# Fitting an antibody to the charged helical face of a DUF4160 protein

The site on this DUF4160 domain-containing protein mixes two kinds of chemistry. A helical face and a neighbouring loop display carboxylates, which are costly to strip of water, among nonpolar side chains that offer little to hydrogen-bond with. An antibody Fv has to accommodate both at close quarters.

Target sequence: MPVVLRVNGYKFWFYEADVNGPPHVHVGREGKEAKFWLDPIREARAGRFKSFELSDIKRIIEDNHAFLLAAWESEKSKHVNS

Starting Fv: VH: QVQLKESGPGLVAPSQSLSITCTVSGFSLTDYSVNWVRQPPGKGLEWLGMISYSGRTNYNSALKSRLSISKDNSKSQVFLKMNSLHTDDTARYYCARDYRSLLLYWGQGTTLTVSS VL: DIQMTQSPASLSASVGETVTITCRASGNIFNVLAWYQQKQGKSPQLLVYYVSKLADGVPSRFSGSGSGTQYSLKINSLQPEDFGSYYCQHGLTNPRTFGGGTKLEIK

Computed backbone of the complex, before any changes:
Amino acid sequence: MPVVLRVNGYKFWFYEADVNGPPHVHVGREGKEAKFWLDPIREARAGRFKSFELSDIKRIIEDNHAFLLAAWESEKSKHVNS
Amino acid sequence: QVQLKESGPGLVAPSQSLSITCTVSGFSLTDYSVNWVRQPPGKGLEWLGMISYSGRTNYNSALKSRLSISKDNSKSQVFLKMNSLHTDDTARYYCARDYRSLLLYWGQGTTLTVSS
Amino acid sequence: DIQMTQSPASLSASVGETVTITCRASGNIFNVLAWYQQKQGKSPQLLVYYVSKLADGVPSRFSGSGSGTQYSLKINSLQPEDFGSYYCQHGLTNPRTFGGGTKLEIK
């Protein structure tokens, strides 16, 4: 899956499998993976990240929220229209 | 049902301070950001600032020295304070909630007149 | 800061005509672009988001297009209820600046 955003070693991406669900993003670093909802921004799955890492991830999502939502909508449109 | 309603003083003298309250319902202030926008009579929309769901604030740089935005999550209220008012601050003031980083939900606005 | 330059500032057209309003951003806004309609005496209403997506209840005679720094709103077959002001706004970064507005008057 192509990475849509890279910040502080964190990689952010979408899976194509659930384009009809609520907007969300996957985030990974050093073999750990978490999932966050984007509307509203909320932890969906912490994975193996520690509290301070989840707080950092949430701040990165907040700072890039508009971009991530637009990227989600772009990916959703490709799936629905195809 | 998402609703926002602004309430303010209506008329204020120059050099005084403005305080406007945005009361929200249908959503939590811990989930969504709230923006402030004003519109002088017969003129366009001007973004003033916002307070994020996490409590971080951002301001229009031209007005930053006079603006303060705060909130009380438990009372579902967002506050706009502006100091050192002058007649150019006469406008309708709106609060609005983000929808996918854009503004779907707007209050009705409240009019501020700055006049002696 | 990203500035939004909107044109024209005012526009007069007849019912049934097609009009186009444009908005230029001073930097790439990655399609985080909205159009608002404001009827006289009312709050602004979101019309189009992410360039081309219509908000709920917006008629299909409205369409948005563009990318990068250049964006347009098109109104086909203009109706009397389309009278009012139109604003673009980017939502990518703070400040989330508005365009200067377009006042659309129906002849």
């Amino acid at each position: 899956m192509p990475v849509v955003l890279r910040v502080n070693g964190y990689k952010f991406w979408f899976y194509e499998a659930d384009v009809n669900g609520p907007p969300h993003v996957h985030v990974g670093r050093e073999g750990k993976e978490a999932k966050f909802w984007l509307d509203p921004i909320r932890e969906a799955r912490a994975g193996r990240f520690k509290s301070f890492e989840l707080s950092d991830i949430k701040r990165i999502i907040e700072d890039n929220h508009a971009f991530l939502l637009a990227a989600w909508e772009s990916e959703k449109s490709k799936h629905v229209n195809s | 049902q998402v609703q926002l309603k602004e309430s303010g003083p209506g008329l204020v003298a120059p050099s005084q301070s403005l305080s406007i309250t945005c009361t929200v319902s249908g959503f939590s202030l811990t989930d969504y950001s709230v923006n402030w926008v004003r519109q002088p009579p017969g003129k366009g929309l001007e973004w003033l600032g916002m307070i994020s769901y996490s409590g971080r604030t951002n301001y229009n740089s031209a007005l930053k020295s006079r603006l303060s935005i705060s909130k009380d999550n438990s009372k579902s209220q967002v506050f706009l304070k502006m100091n050192s008012l002058h007649t150019d601050d006469t406008a309708r003031y709106y609060c609005a909630r983000d929808y996918r980083s854009l503004l779907l939900y707007w209050g009705q606005g409240t009019t501020l007149t700055v006049s002696s | 800061d990203i500035q939004m330059t909107q044109s024209p500032a005012s526009l007069s057209a007849s019912v049934g005509e097609t009009v186009t309003i444009t908005c230029r951003a001073s930097g790439n806004i990655f399609n985080v672009l909205a159009w608002y309609q404001q009827k006289q005496g009312k709050s602004p209403q979101l019309l189009v988001y992410y360039v081309s997506k219509l908000a709920d209840g917006v008629p299909s005679r409205f369409s948005g297009s563009g990318s990068g720094t250049q964006y347009s709103l098109k109104i086909n077959s203009l109706q009397p209820e389309d009278f009012g002001s139109y604003y673009c706004q980017h939502g990518l970064t703070n400040p989330r600046t508005f365009g200067g507005g377009t006042k659309l008057e129906i002849k």

The structures here are computed models, and each effect on binding comes from a calculation rather than an experiment. Antibody residues are marked HC (heavy chain) or LC (light chain), and unmarked residues belong to the target. Numbering runs sequentially along each chain.

## Around the rim of the site

The first mutant is LC Phe30His/Tyr50Trp. In the starting design, LC Phe30 rests on the target's Phe67, and LC Tyr50 lies across Leu69, Ala70 and Glu73. The pair is expected to reduce affinity. The model cannot place this mutant reliably, so contacts offer no explanation.

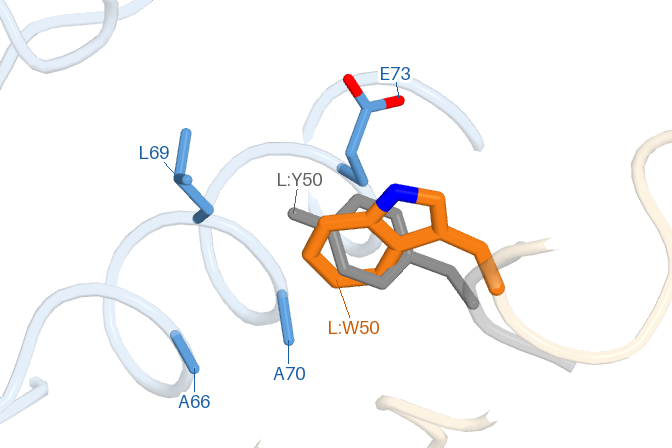
LC Tyr50Trp beside Ala66, Leu69, Ala70 and Glu73, with the old side chain gray, the new one orange and target residues blue. The close-ups each come from a single predicted structure, whose polar contacts are dashed; the text follows the consensus of the predictions, so the two can differ.

HC Ser54Ile/LC Gly91Lys replaces a serine that hydrogen-bonds to Glu62 and a glycine that grazes Ala66. This is expected to be a much weaker binder. Its binding geometry is uncertain, though isoleucine cannot keep the hydrogen bond, and lysine may not fit where glycine sits.

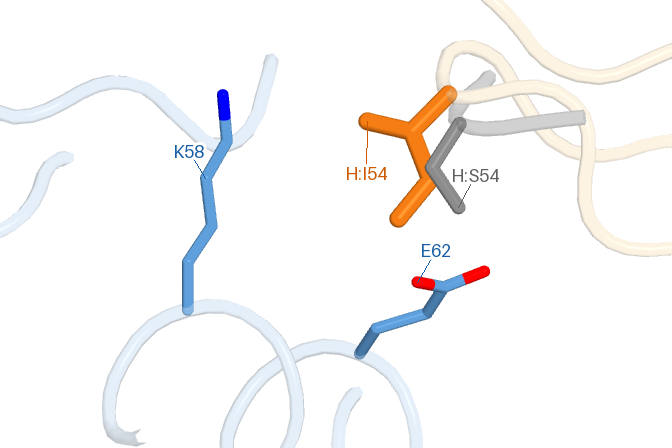
HC Ser54Ile near Lys58 and Glu62, with the mutant laid onto the earlier design's pose.

In HC Arg56Tyr/Arg100Lys, both original residues form salt bridges: HC Arg56 with Glu62 and Asp63, and HC Arg100 with Asp39 and Glu73. Affinity is expected to fall, so the starting design stays. No dependable pose emerges, but poorer pairing with these carboxylates is a plausible cause.

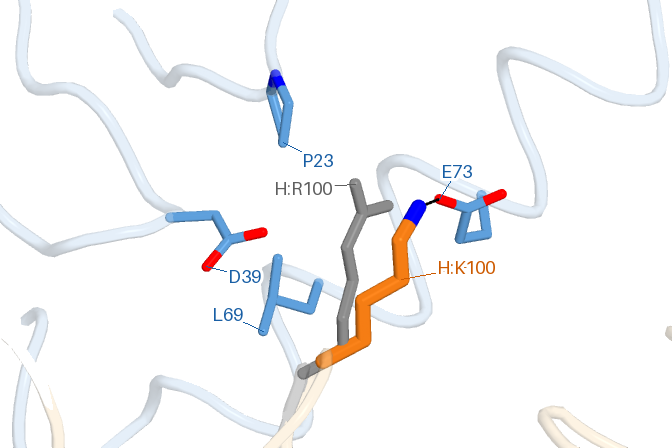
HC Arg100Lys among Pro23, Asp39, Leu69 and Glu73.

HC Tyr53Phe/LC Leu92Phe removes the hydroxyl from a ring lying against Ile41 and Glu62, and enlarges a leucine that touches Phe67. The combination is expected to enhance affinity and becomes the best design so far. Both phenylalanines keep their predecessors' partners, while LC Tyr50 loses Leu69 and Ala70. The contacts do not explain the gain, and neither mutation can be credited alone.

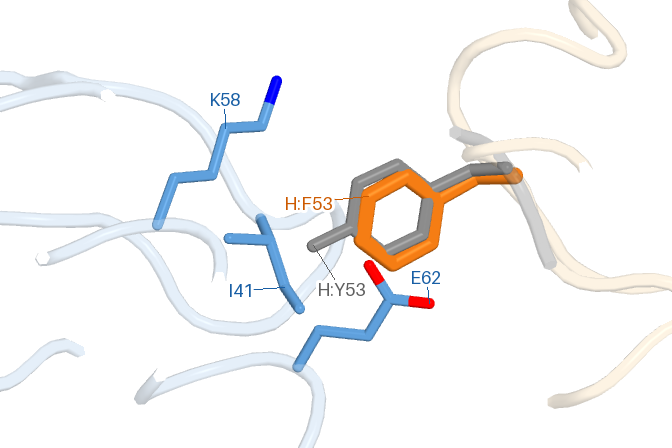
HC Tyr53Phe with Ile41, Lys58 and Glu62.

## CDR-H3 and the middle of the helical face

HC Ser52Ala/Arg100Tyr alters a serine hydrogen-bonded to Glu62, along with the arginine that bridges Asp39 and Glu73 and touches Pro23 and Leu69. It is expected to reduce affinity sharply. Alanine still meets Glu62 and tyrosine reaches the arginine's partners, but the original hydrogen bond and salt bridges are gone. Covering carboxylates without pairing them probably costs more than new contacts elsewhere repay.

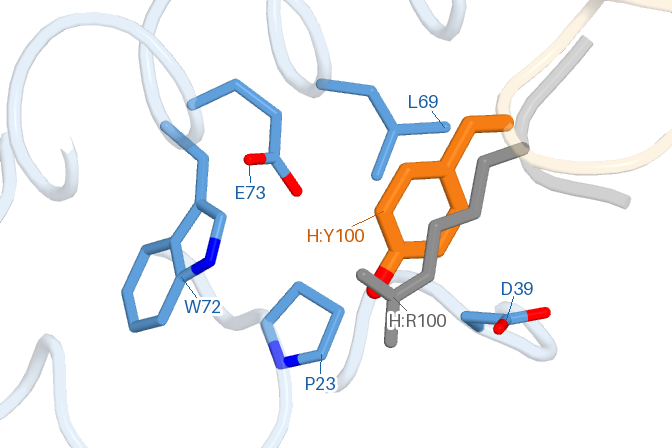
HC Arg100Tyr amid Pro23, Asp39, Leu69, Trp72 and Glu73.

With HC Tyr32Val/Ser101Asn, the residues replaced sit against Pro40 and Ala66, respectively. A weaker binder is expected. The asparagine adds a hydrogen bond to His65, but the valine makes no lasting contact, so uncovering Pro40 may outweigh the addition.

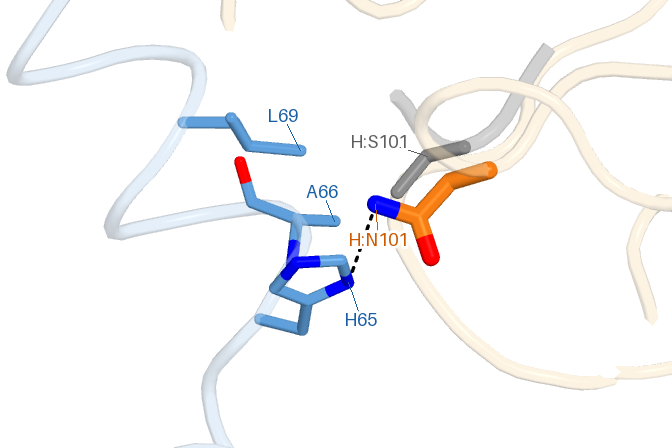
HC Ser101Asn facing His65, Ala66 and Leu69.

HC Ser101Arg changes only that serine, whose sole partner is Ala66. It is expected to enhance affinity and is carried forward. The arginine stretches over His65, Ala66 and Leu69 without forming a salt bridge, which suggests that its reach across the helix is what helps. Meanwhile LC Phe92 shifts from Phe67 to Ala66, and LC Lys53 comes near the similarly charged Lys76.

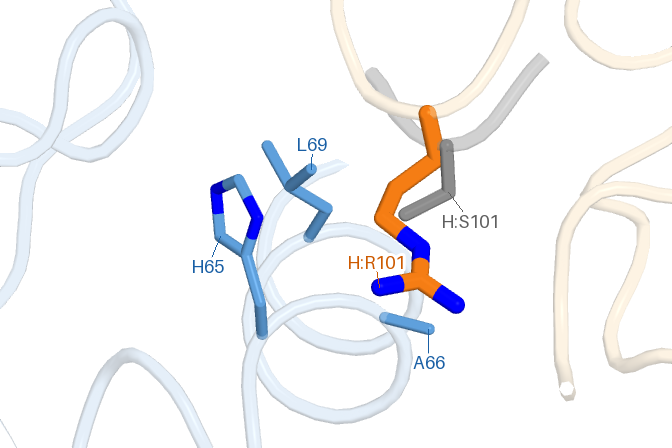
HC Ser101Arg alongside His65, Ala66 and Leu69.

HC Ser54Ile/Arg101Met exchanges this helix-spanning arginine together with a hydrogen-bond donor to Glu62. The result is expected to be a far weaker binder. Methionine covers the same helix residues, whereas isoleucine merely leans on Glu62. The lost hydrogen bond is a likely cause, since both mutants carrying HC Ser54Ile fare badly, though the arginine's charge may also matter.

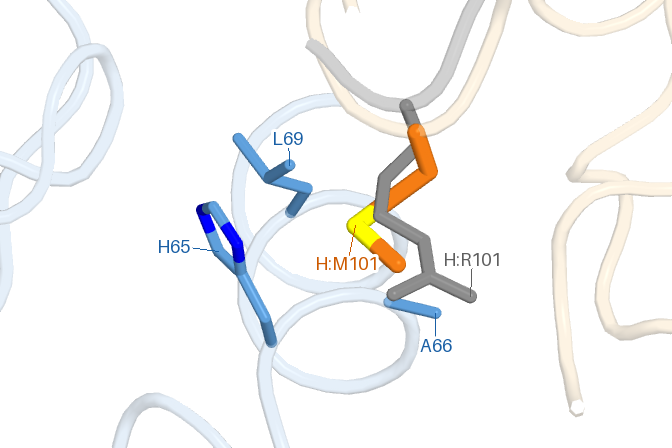
HC Arg101Met next to His65, Ala66 and Leu69.

HC Arg56His/Arg101Leu replaces the arginine that touches Glu62 and pairs with Asp63, plus the one over His65, Ala66 and Leu69. These mutations are expected to reduce affinity. Leucine preserves the helix contacts, but histidine leaves the acids and hydrogen-bonds to Arg59, and HC Arg100 slips off Leu69. Losing positive charge against an acidic surface could account for the result.

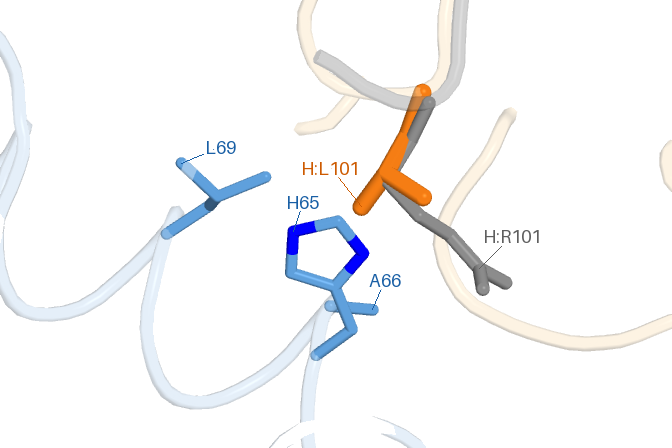
HC Arg101Leu opposite His65, Ala66 and Leu69.

## The alanine patch and the Glu62 flank

LC Val32Tyr puts a ring where valine only brushes Ala66 and Ala70. This mutant is expected to be a weaker binder than the best design so far. Yet the tyrosine lies on both alanines and hydrogen-bonds to their backbone, so the contacts leave the loss unexplained. Burying a bulky, polar ring may carry a cost of its own.

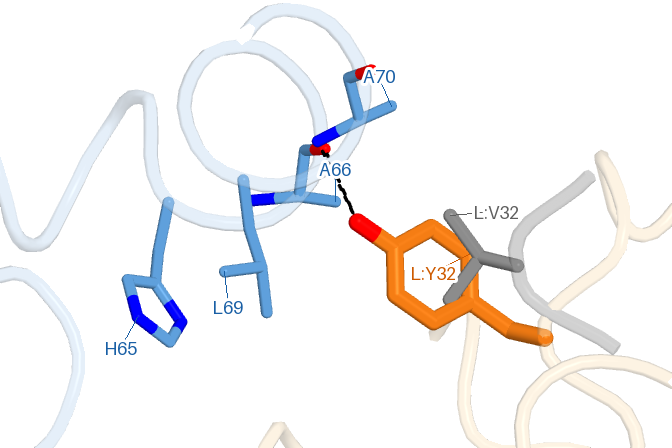
LC Val32Tyr with His65, Ala66, Leu69 and Ala70.

HC Arg101Leu/LC Gly91Lys changes neighbours of Ala66 from both chains: the arginine lying across it and the glycine just within reach. A large reduction in affinity is expected, and the complex cannot be modelled with confidence. Both mutants containing LC Gly91Lys behave this way, hinting that the position has little room, although that mutation is never tested alone.

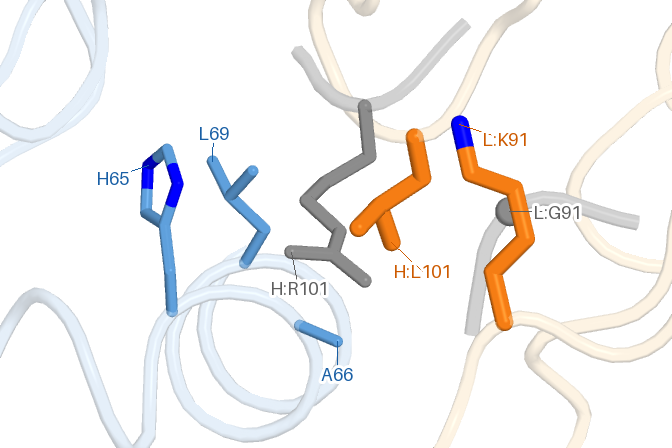
HC Arg101Leu/LC Gly91Lys near His65, Ala66 and Leu69.

HC Phe53Leu/Arg101Ser swaps the ring on Ile41 and Glu62 for leucine and returns the helix-spanning arginine to serine. It is expected to reduce affinity greatly. Leucine keeps the ring's partners, but serine reaches only Ala66. Undoing the earlier gain probably explains part of the drop, and leucine's share is unknown.

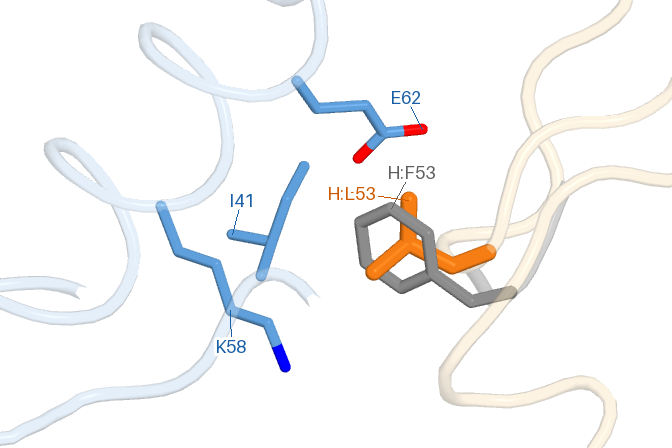
HC Phe53Leu beside Ile41, Lys58 and Glu62.

LC Val32Trp revisits the valine that skims Ala66 and Ala70. The expectation is a weaker binder. Tryptophan covers both alanines and Leu69 and hydrogen-bonds to the Ala66 backbone, while HC Arg100 loses its own contact with Leu69. Taken with the tyrosine result, this suggests that large aromatics are awkward here despite their added contacts.

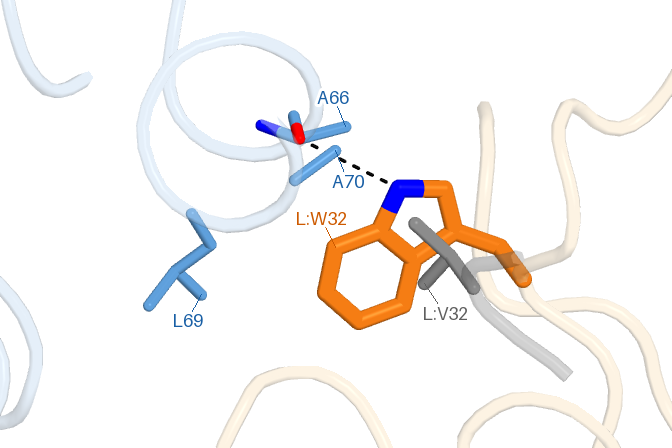
LC Val32Trp with Ala66, Leu69 and Ala70.

HC Phe53Tyr/Arg56Pro restores the hydroxyl to the ring on Ile41 and Glu62 and replaces the arginine paired with Asp63. This is expected to be a much weaker binder. Tyrosine hydrogen-bonds to Glu62, but HC Ser52 and HC Ser54 no longer do, and proline has no stable partner. Proline may distort CDR-H2, or tyrosine may draw the glutamate away from the serines.

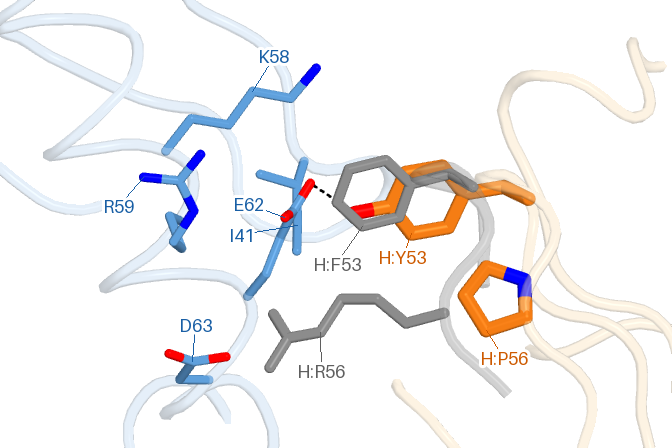
HC Phe53Tyr/Arg56Pro with Ile41, Lys58, Arg59, Glu62 and Asp63.

LC Phe30Leu/Val32Ile alters a phenylalanine that by now only grazes Ala70 and the valine loosely facing both alanines. Together they are expected to enhance affinity, giving a new best design so far. Leucine settles on Ala70, and isoleucine on Ala66 and Ala70. Medium-sized aliphatic groups seem to suit these exposed methyls, although the individual contributions cannot be separated.

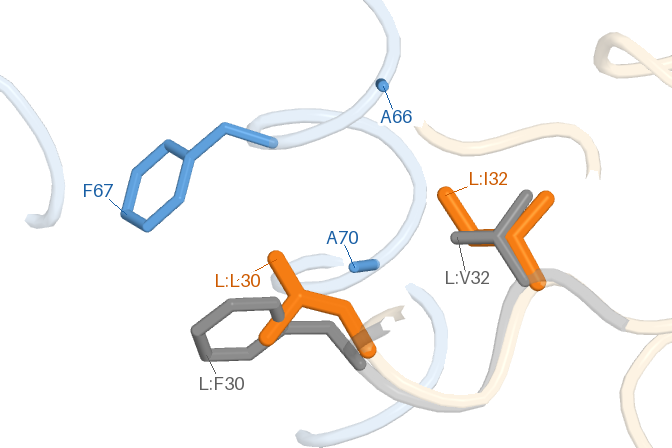
LC Phe30Leu/Val32Ile beside Ala66, Phe67 and Ala70.

## The Pro40 loop and the outer contacts

In HC Asp31Pro/Tyr99Phe, the original aspartate touches Pro40 and forms a salt bridge with Arg42, while the tyrosine scarcely reaches Asp39. Affinity is expected to stay about the same, and the mutations are not kept. Proline retains Pro40, and phenylalanine remains marginal. The Arg42 bridge disappears, as does that between HC Arg56 and Glu62, so these may be dispensable or their loss offset.

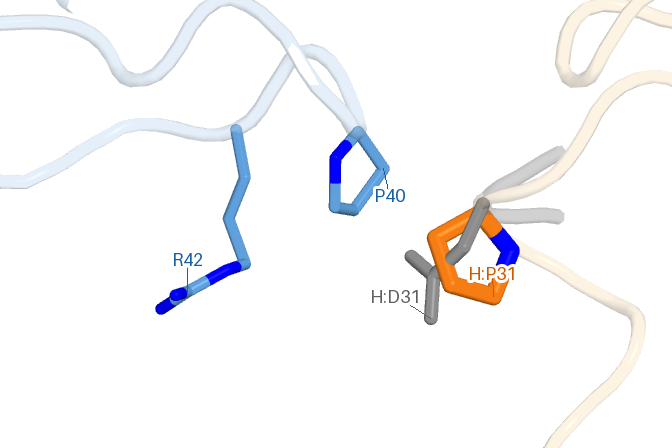
HC Asp31Pro next to Pro40 and Arg42.

HC Phe53Met/LC Tyr50Val replaces the ring now lying on Ile41, Lys58 and Glu62 and the ring against Glu73. The pair is expected to reduce affinity substantially. Valine still touches Glu73, but methionine misses Lys58, HC Arg56 lets go of Glu62, and HC Arg101 leaves Leu69. One or both rings may help hold the wider interface in register.

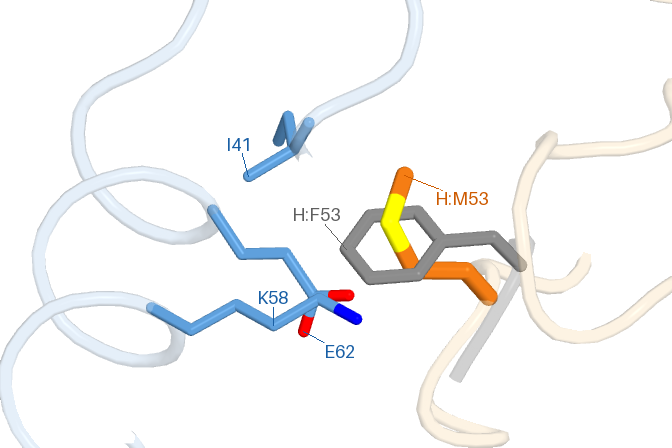
HC Phe53Met among Ile41, Lys58 and Glu62.

## The interface as a whole

The best design overall carries HC Tyr53Phe/Ser101Arg and LC Phe30Leu/Val32Ile/Leu92Phe. Its interface is modelled with confidence, and it is expected to be a much stronger binder than the starting Fv.

Final Fv: VH: QVQLKESGPGLVAPSQSLSITCTVSGFSLTDYSVNWVRQPPGKGLEWLGMISFSGRTNYNSALKSRLSISKDNSKSQVFLKMNSLHTDDTARYYCARDYRRLLLYWGQGTTLTVSS VL: DIQMTQSPASLSASVGETVTITCRASGNILNILAWYQQKQGKSPQLLVYYVSKLADGVPSRFSGSGSGTQYSLKINSLQPEDFGSYYCQHGFTNPRTFGGGTKLEIK

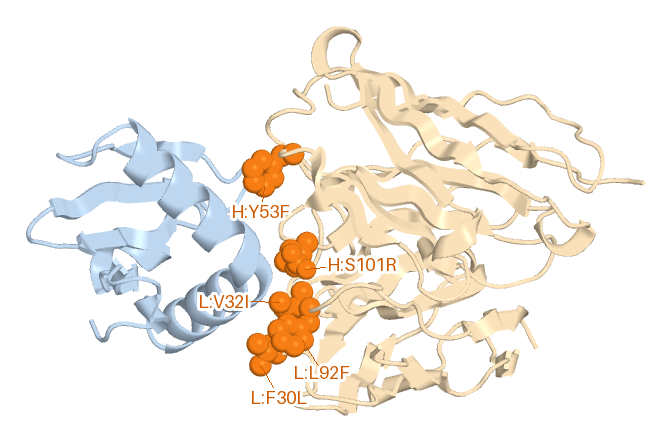
The whole final complex, with the target pale blue, the antibody pale orange and side chains that differ from the start as orange spheres.

The predictions favor polar partners for the target's acids: serines at HC 52 and 54 for Glu62, arginine at HC 56 for Asp63, and arginine at HC 100, which pairs with Glu73 while its backbone hydrogen-bonds to Asp39. On the helical face they favor a long side chain at HC 101, with arginine the only gain shown in isolation, and medium aliphatics at LC 30 and 32 over Ala66 and Ala70. Phenylalanines at HC 53 and LC 92 and tyrosine at LC 50 complete the preferred set, though most of these preferences rest on paired mutations.

They disfavor large aromatics at LC 32 and, less certainly, lysine at LC 91, proline at HC 56, and nonpolar replacements for the residues that pair with the helix's carboxylates.